Researcher: The starting design is an 83-residue minibinder against an anti-sigma factor antagonist from Solirubrobacter.

Target: MKPPVFEIESREADGTVLLALSGELDLAGAPELDAALSSVREAGKGLTIDLSELDFIDSSGLGVLVRFHNAAGTAGYEYSVIAGPPPVHRAFVLSGLDQALPFAARS

Starting design: SFLLAVFALKFLLPTMKEAVEYMSEKGWSAEAQRAFALRKYKLTKDHIENSIDHSEENKKALIALLNEIYKSVLETVDELERQ

Predicted complex (target, then binder):
Amino acid sequence: MKPPVFEIESREADGTVLLALSGELDLAGAPELDAALSSVREAGKGLTIDLSELDFIDSSGLGVLVRFHNAAGTAGYEYSVIAGPPPVHRAFVLSGLDQALPFAARS
Amino acid sequence: SFLLAVFALKFLLPTMKEAVEYMSEKGWSAEAQRAFALRKYKLTKDHIENSIDHSEENKKALIALLNEIYKSVLETVDELERQ
Repeated sequence: MKPPVFEIESREADGTVLLALSGELDLAGAPELDAALSSVREAGKGLTIDLSELDFIDSSGLGVLVRFHNAAGTAGYEYSVIAGPPPVHRAFVLSGLDQALPFAARS
Repeated sequence: SFLLAVFALKFLLPTMKEAVEYMSEKGWSAEAQRAFALRKYKLTKDHIENSIDHSEENKKALIALLNEIYKSVLETVDELERQ
């Protein structure tokens, strides 16, 4: 059985940070993600948010991503998102964020 | 606000159902699916109960909705187990 602990793993190559999310992104994990996203943006590094190992997301997690997206747009900061498995991606579809956020061309 | 909390709860239902369906597809037991559902239920219930933004009447309404969501998710787990 897979443990439900939300984790952010950071990897960096060529000035781009990959933030790989795993576990369940909810009320408990949202502040950690907010802090991690802010830190990478403030460092001025490229960013890819990798949801491929994420098991669950709710409105708390989506809210963090929306706020980050709005701040990135205001700052002219470009980033990309790797989509998660079907239940995770469905949350973006249900909220309309699948059209708004910069999902990389992958399936 | 209360309306935003209602929308967040209504969003929770389909995301939890899809999560247990995916767990079932990946071979996770019904017991693991129920443990997941209980974990989300408890986290959300604690958040509602400890909120300073809602009246006691509104907390009661939100918890009633959460209870119905939890019941519906468990019914989905039962249905998947019978397949």

How does it sit?

Modeller: The structures and outcomes here all come from computation, so they are plausible but untested by experiment. On the binder's first helix, Phe11 lies against the target's Asp58, Leu62, Ala91 and Leu94, Glu18 pairs with target Arg90, and Tyr22 rests on target prolines 85 to 87. The second helix faces the target's loops, with binder Arg39 and Lys40 forming salt bridges to target Glu24. Binder Met16, Phe36 and Lys40 gather around target Phe56.

Researcher: The first step is L12H. Binder Leu12 only grazes the target's Phe56 and Asp58. What happens?

Modeller: Predicted binding is weaker, and no reliable pose emerges. Leucine's faint contacts explain little, though a polar ring may fit poorly where an aliphatic side chain sat.

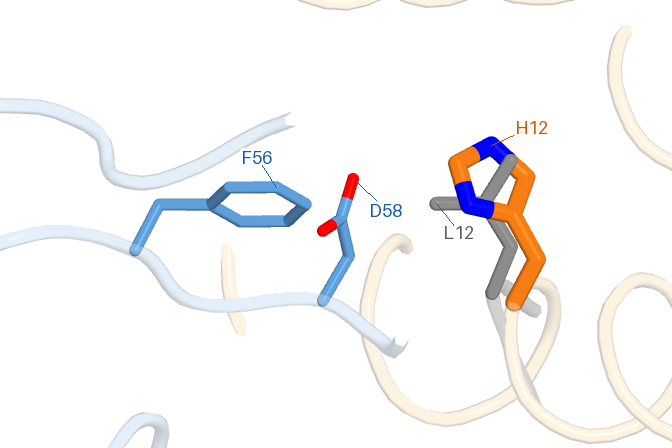
L12H beside target Phe56 and Asp58, with the old side chain gray, the new one orange and target residues blue. Here and below, any dashes link polar atoms that lie close in one sampled model; a bond that most other predictions lack is treated as absent in the text.

Researcher: What about T15Y? Binder Thr15 lightly brushes target Phe56, Ile57 and Ala91.

Modeller: It is strongly disfavored by the calculation. The binder has no dependable placement, probably because tyrosine's ring needs much more room than threonine does.

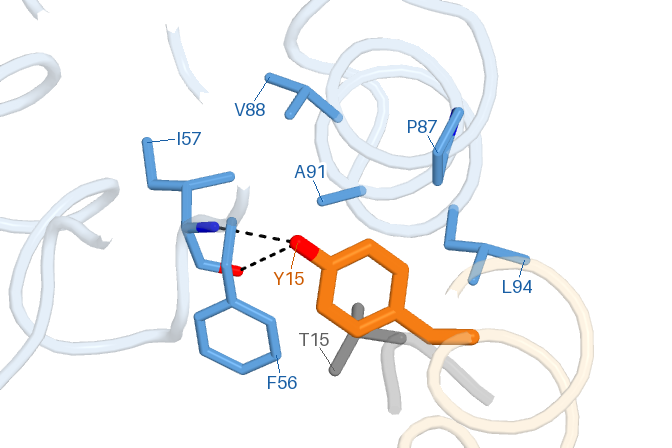
T15Y among target Phe56, Ile57, Pro87, Val88, Ala91 and Leu94.

Researcher: And T15V, replacing that same lightly touching threonine?

Modeller: That is predicted to stabilize the complex, and it becomes the working design. Val15 packs against target Phe56 and Ala91, while binder Leu43 picks up target Ala28. Valine keeps threonine's branched shape but trades the hydroxyl for a methyl, which likely suits a cramped, nonpolar spot.

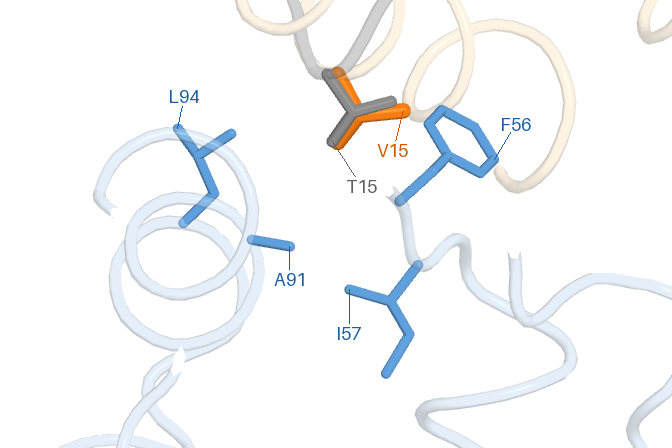
T15V with target Phe56, Ile57, Ala91 and Leu94.

Researcher: Next, P14D comes with K40M. Binder Pro14 rests on target Leu94. Binder Lys40 lies against target Glu24 and Phe56, with salt bridges to Glu24 and Asp26.

Modeller: The pair is predicted to bind much more weakly, and its position on the target is uncertain. Aspartate would put a charge beside a leucine, and methionine cannot form salt bridges. Either could be responsible.

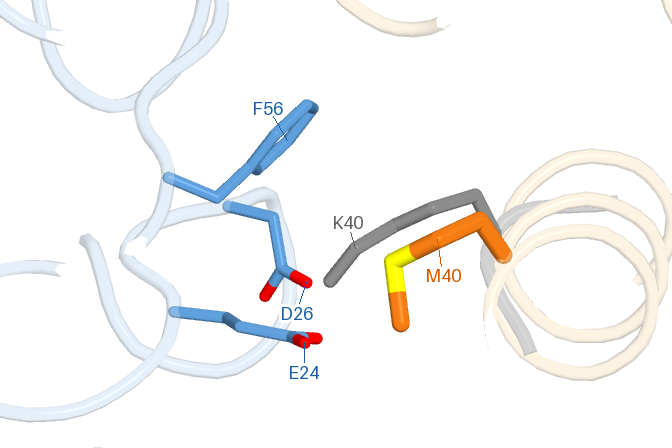
K40M laid onto the earlier design's pose, near target Glu24, Asp26 and Phe56.

Researcher: How does F11W fare? In the working design, binder Phe11 contacts target Asp58, Ser59, Leu62, Ala91 and Leu94.

Modeller: It is predicted to destabilize the complex greatly, and no clear pose remains. The site seems closely fitted to a phenyl ring, so the larger indole may not go in.

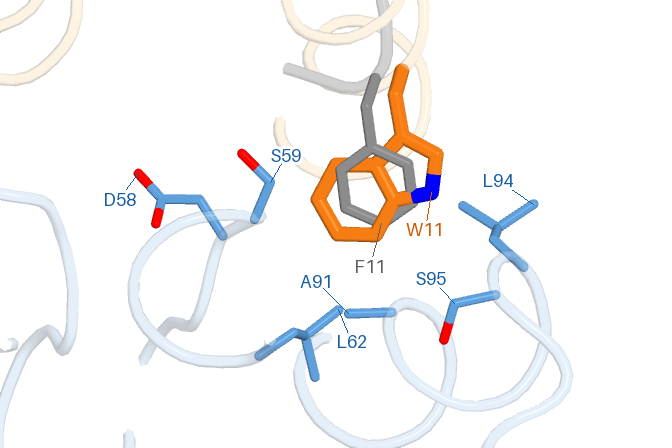
F11W amid target Asp58, Ser59, Leu62, Ala91, Leu94 and Ser95.

Researcher: Take K40I by itself, changing the lysine that lies on target Phe56 and pairs with Glu24 and Asp26.

Modeller: Predicted binding is far weaker, with no trustworthy arrangement. Isoleucine offers a nonpolar surface but has neither the reach nor the charge to meet the target's carboxylates. Losing lysine could therefore also account for the K40M pair.

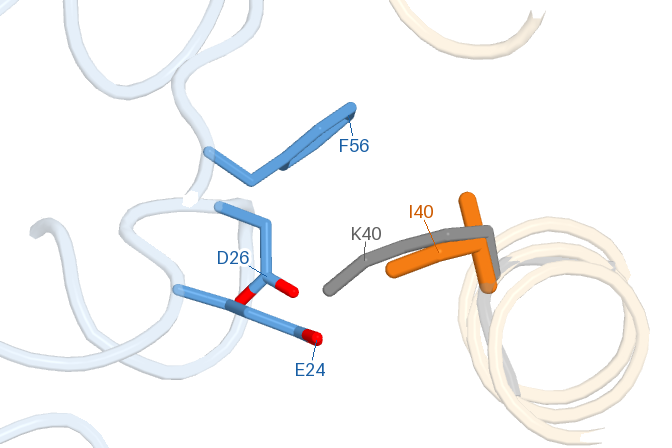
K40I superimposed on the earlier design's pose, with target Glu24, Asp26 and Phe56.

Researcher: Then M16L with R39W? Binder Met16 leans on target Phe56, and binder Arg39 touches target Pro3 and forms a salt bridge with Glu24.

Modeller: Together they are heavily disfavored, and the calculation cannot place the binder securely. Tryptophan removes a charge pair, while leucine is shorter and less flexible than methionine. This step cannot separate their effects.

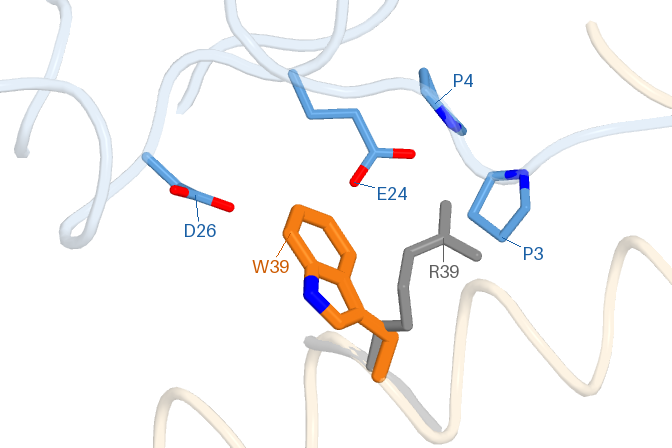
R39W laid onto the earlier design's pose, beside target Pro3, Pro4, Glu24 and Asp26.

Researcher: What does E18D do? Binder Glu18 contacts target Pro87 and Arg90, making a salt bridge to the arginine.

Modeller: The variant is predicted to bind more tightly, so Asp18 joins Val15 in the working design. It keeps the same partners and the salt bridge, so the contacts don't explain the gain. Perhaps a shorter side chain gives up less freedom when it pairs.

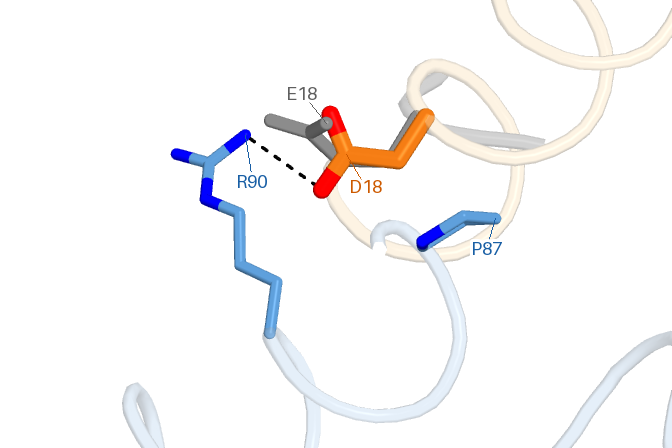
E18D with target Pro87 and Arg90.

Researcher: Consider A19K and W28Y together. Binder Ala19 hardly reaches target Phe56 and Pro87, and binder Trp28, in a loop, lies against target Met1.

Modeller: Predicted binding is about the same, and neither edit is kept. Lys19 hydrogen-bonds to the backbone of target Asp55 and packs against Phe56, but Tyr28 has no lasting contact. Binder Tyr22 also loses target Pro85, and binder Leu43 loses target Ala28. The gains and losses may cancel.

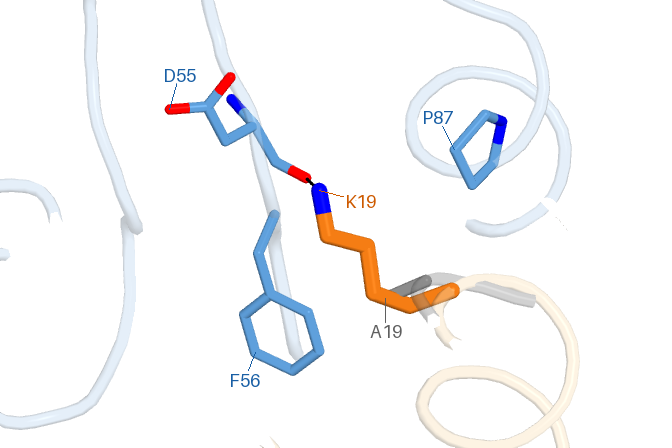
A19K near target Asp55, Phe56 and Pro87.

Researcher: What of F11Y with K40R? Binder Phe11 now touches target Ser95 as well as Asp58, Ser59, Leu62, Ala91 and Leu94. Lys40 still meets target Glu24, Asp26 and Phe56.

Modeller: They are predicted to destabilize the complex severely, leaving no convincing pose. Both edits are chemically conservative, yet tyrosine's hydroxyl could crowd a snug site, and arginine's broad head may not fit where lysine does. Which matters more is unresolved.

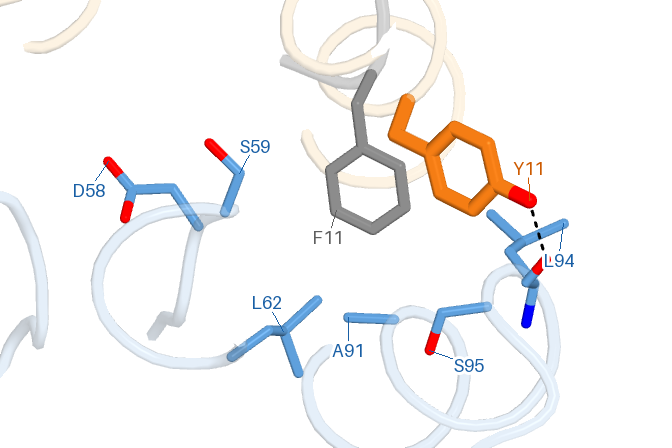
F11Y among target Asp58, Ser59, Leu62, Ala91, Leu94 and Ser95.

Researcher: And R39D with H47M? Binder Arg39 touches target Pro3 and pairs with Glu24, while binder His47 rests on target Leu27.

Modeller: This variant is predicted to bind far more weakly, without a settled placement. Aspartate would face Glu24 with a like charge, making repulsion a plausible cause, though the methionine could contribute too.

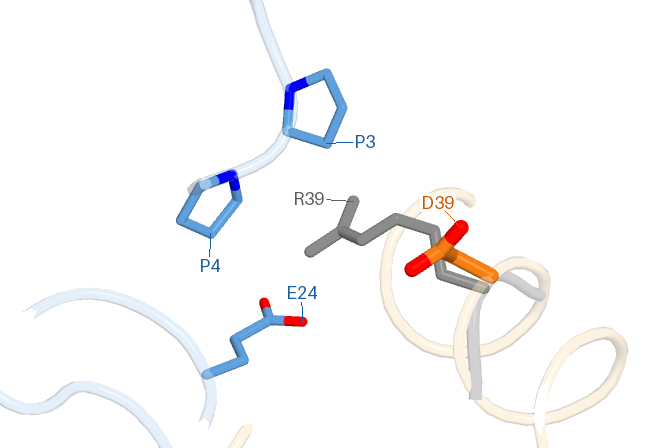
R39D overlaid on the earlier design's pose, with target Pro3, Pro4 and Glu24.

Researcher: Now P14I with A61K. Binder Pro14 sits against target Leu94, and binder Ala61, on the third helix, has no regular contact with the target.

Modeller: The pair is strongly favored by the calculation, and both edits enter the working design. Ile14 only skims Leu94, and Lys61 makes no stable contact. Binder Val15 loses target Ala91, and binder Asp18 loses target Pro87, so the contacts don't account for the result. Replacing proline may make the first helix more regular, or lysine may help the binder's fold or overall charge, but neither edit can be credited alone.

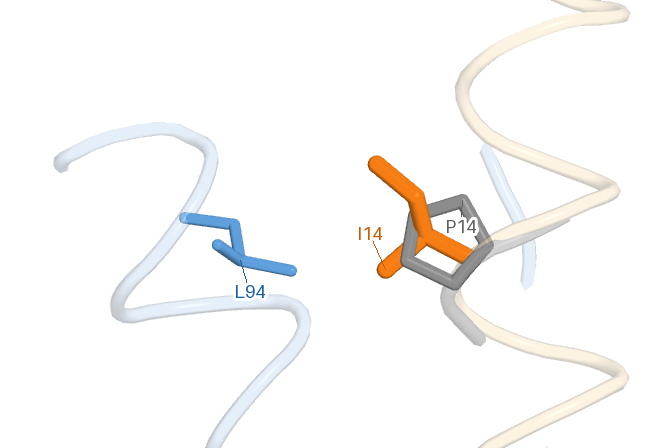
P14I beside target Leu94.

Researcher: How about A8R? Binder Ala8 is just within reach of target Ser59.

Modeller: Predicted binding is essentially unchanged, so alanine stays. Arg8 likewise only grazes Ser59, suggesting an edge position where a long side chain can point into solvent.

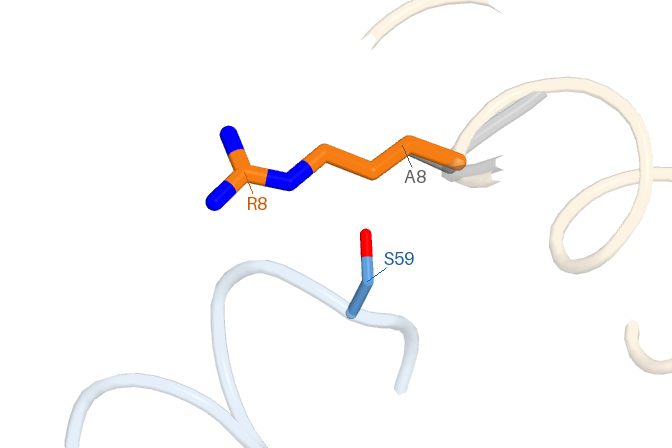
A8R next to target Ser59.

Researcher: What does F11I do to the ring's contacts with target Asp58, Ser59, Leu62, Ala91 and Leu94?

Modeller: The edit is strongly disfavored by the calculation. Ile11 holds none of them steadily, although binder Ile14 now packs against target Leu94 and binder Val15 regains target Ala91. Isoleucine probably cannot reach across the site, so hydrophobicity alone seems insufficient.

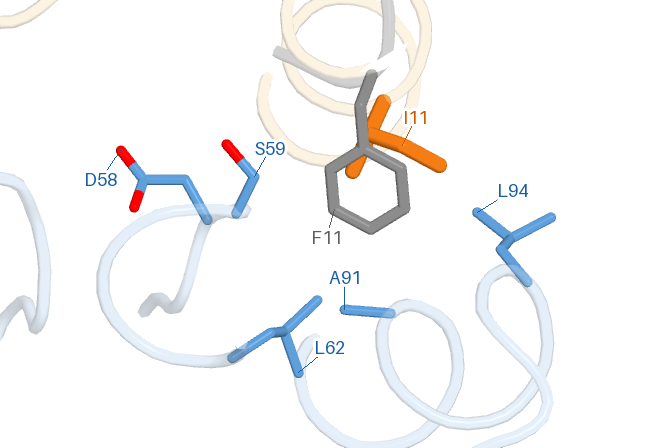
F11I with target Asp58, Ser59, Leu62, Ala91 and Leu94.

Researcher: And R39W on its own? Binder Arg39's contact in this working design is its salt bridge to target Glu24.

Modeller: Predicted binding is much weaker. Trp39 lies against target Pro4, but that packing apparently cannot replace the charge pair. This edit may also have been enough to undermine the earlier combination with M16L.

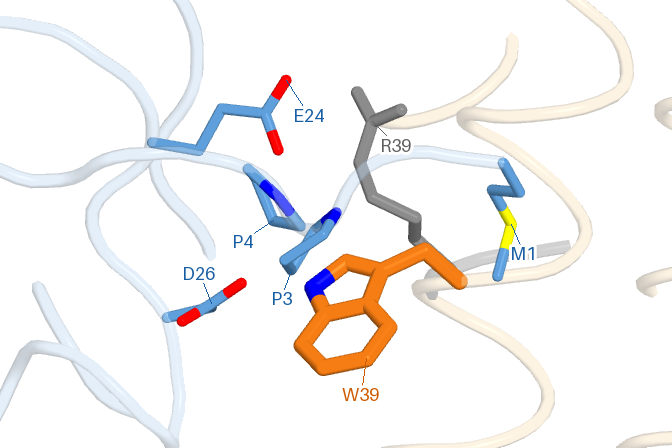
R39W near target Met1, Pro3, Pro4, Glu24 and Asp26.

Researcher: What about R39L, again replacing the arginine that pairs with target Glu24?

Modeller: It is predicted to destabilize the complex sharply, and the pose becomes uncertain. Aromatic, acidic and aliphatic replacements all lack a positive charge, which points to the salt bridge as the feature that matters.

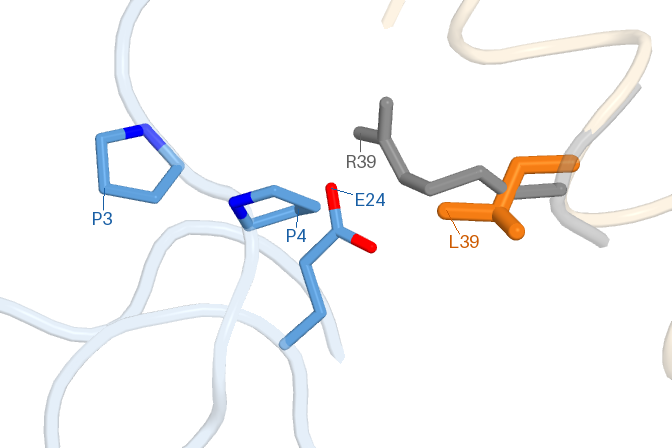
R39L beside target Pro3, Pro4 and Glu24.

Researcher: Next is D18E with L43G. Binder Asp18 touches and pairs with target Arg90, and binder Leu43 covers target Asp26, Leu27 and Ala28.

Modeller: The combination is predicted to bind much more weakly. Glu18 keeps the salt bridge and regains target Pro87, while Gly43 has no persistent contact. Glycine removes the packing against that loop and tends to loosen helices, so it is a likely contributor. But D18E also reverses an earlier gain, and their shares are unknown.

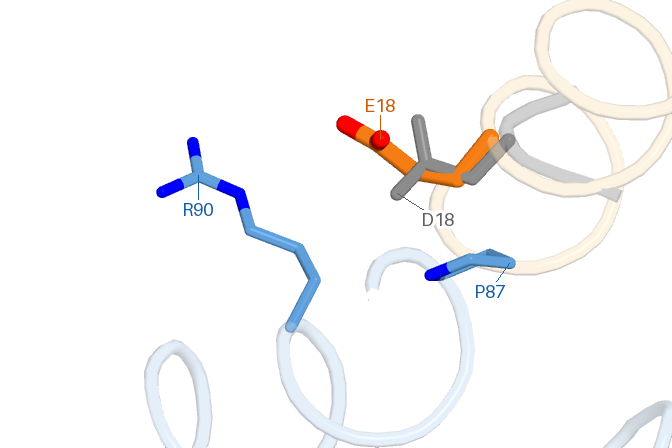
D18E with target Pro87 and Arg90.

Researcher: And F11L with L43F? Binder Phe11 meets target Asp58, Ser59, Leu62, Ala91 and Leu94, and binder Leu43 meets target Asp26, Leu27 and Ala28.

Modeller: These are heavily disfavored by the calculation. Leu11 retains only Ser59 and Leu94, and Phe43 keeps Leu27 and Ala28 but loses Asp26. Binder Ile14, Val15 and Asp18 gain packing on target Leu94, Ala91 and Pro87, respectively, without making up the difference. Leucine may underfill the phenylalanine's site, though the larger ring at 43 could also cost something.

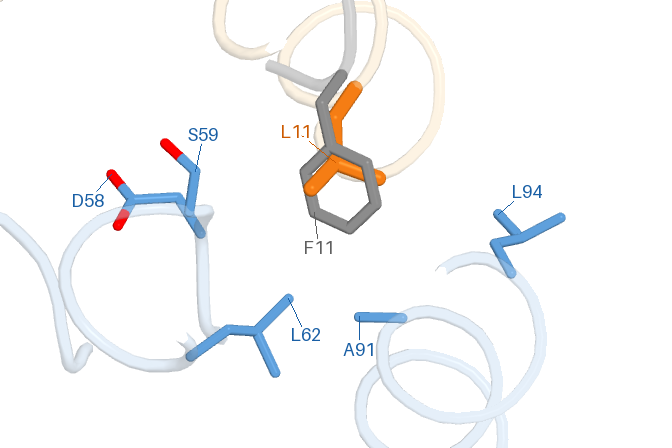
F11L amid target Asp58, Ser59, Leu62, Ala91 and Leu94.

Researcher: Which design comes out best overall?

Modeller: The one carrying P14I, T15V, E18D and A61K. Its predicted binding is far stronger than the starting design's, and its interface is modelled with confidence.

Final design: SFLLAVFALKFLLIVMKDAVEYMSEKGWSAEAQRAFALRKYKLTKDHIENSIDHSEENKKKLIALLNEIYKSVLETVDELERQ

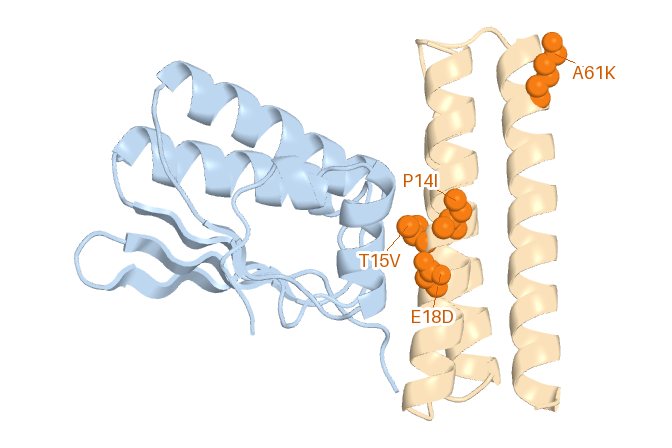
The whole final complex, with the target pale blue, the binder pale orange and side chains that differ from the start as orange spheres.

Researcher: So what does this target want from a binder?

Modeller: On the first helix, the predictions favor phenylalanine at 11, fitted among target Asp58, Ser59, Leu62, Ala91 and Leu94. They favor a compact nonpolar residue at 15, where valine ends up against target Phe56 and Asp58, and an acid at 18, preferably aspartate, facing target Arg90. Ile14 and Lys61 are favored as a pair.

On the second helix, they favor Arg39 and Lys40 opposite the target's acidic Glu24 and Asp26. Leu43 against the neighboring target loop is worth keeping, though it is only ever changed alongside another edit. The remaining contacts also lack a separate test: binder Met16 and Phe36 on target Phe56, Tyr22 on the target's prolines, Trp28 on target Met1 and His47 on target Leu27.

The predictions argue against larger or aliphatic substitutes for Phe11, histidine at 12, a bulky ring at 15, and removing the positive charge at either 39 or 40.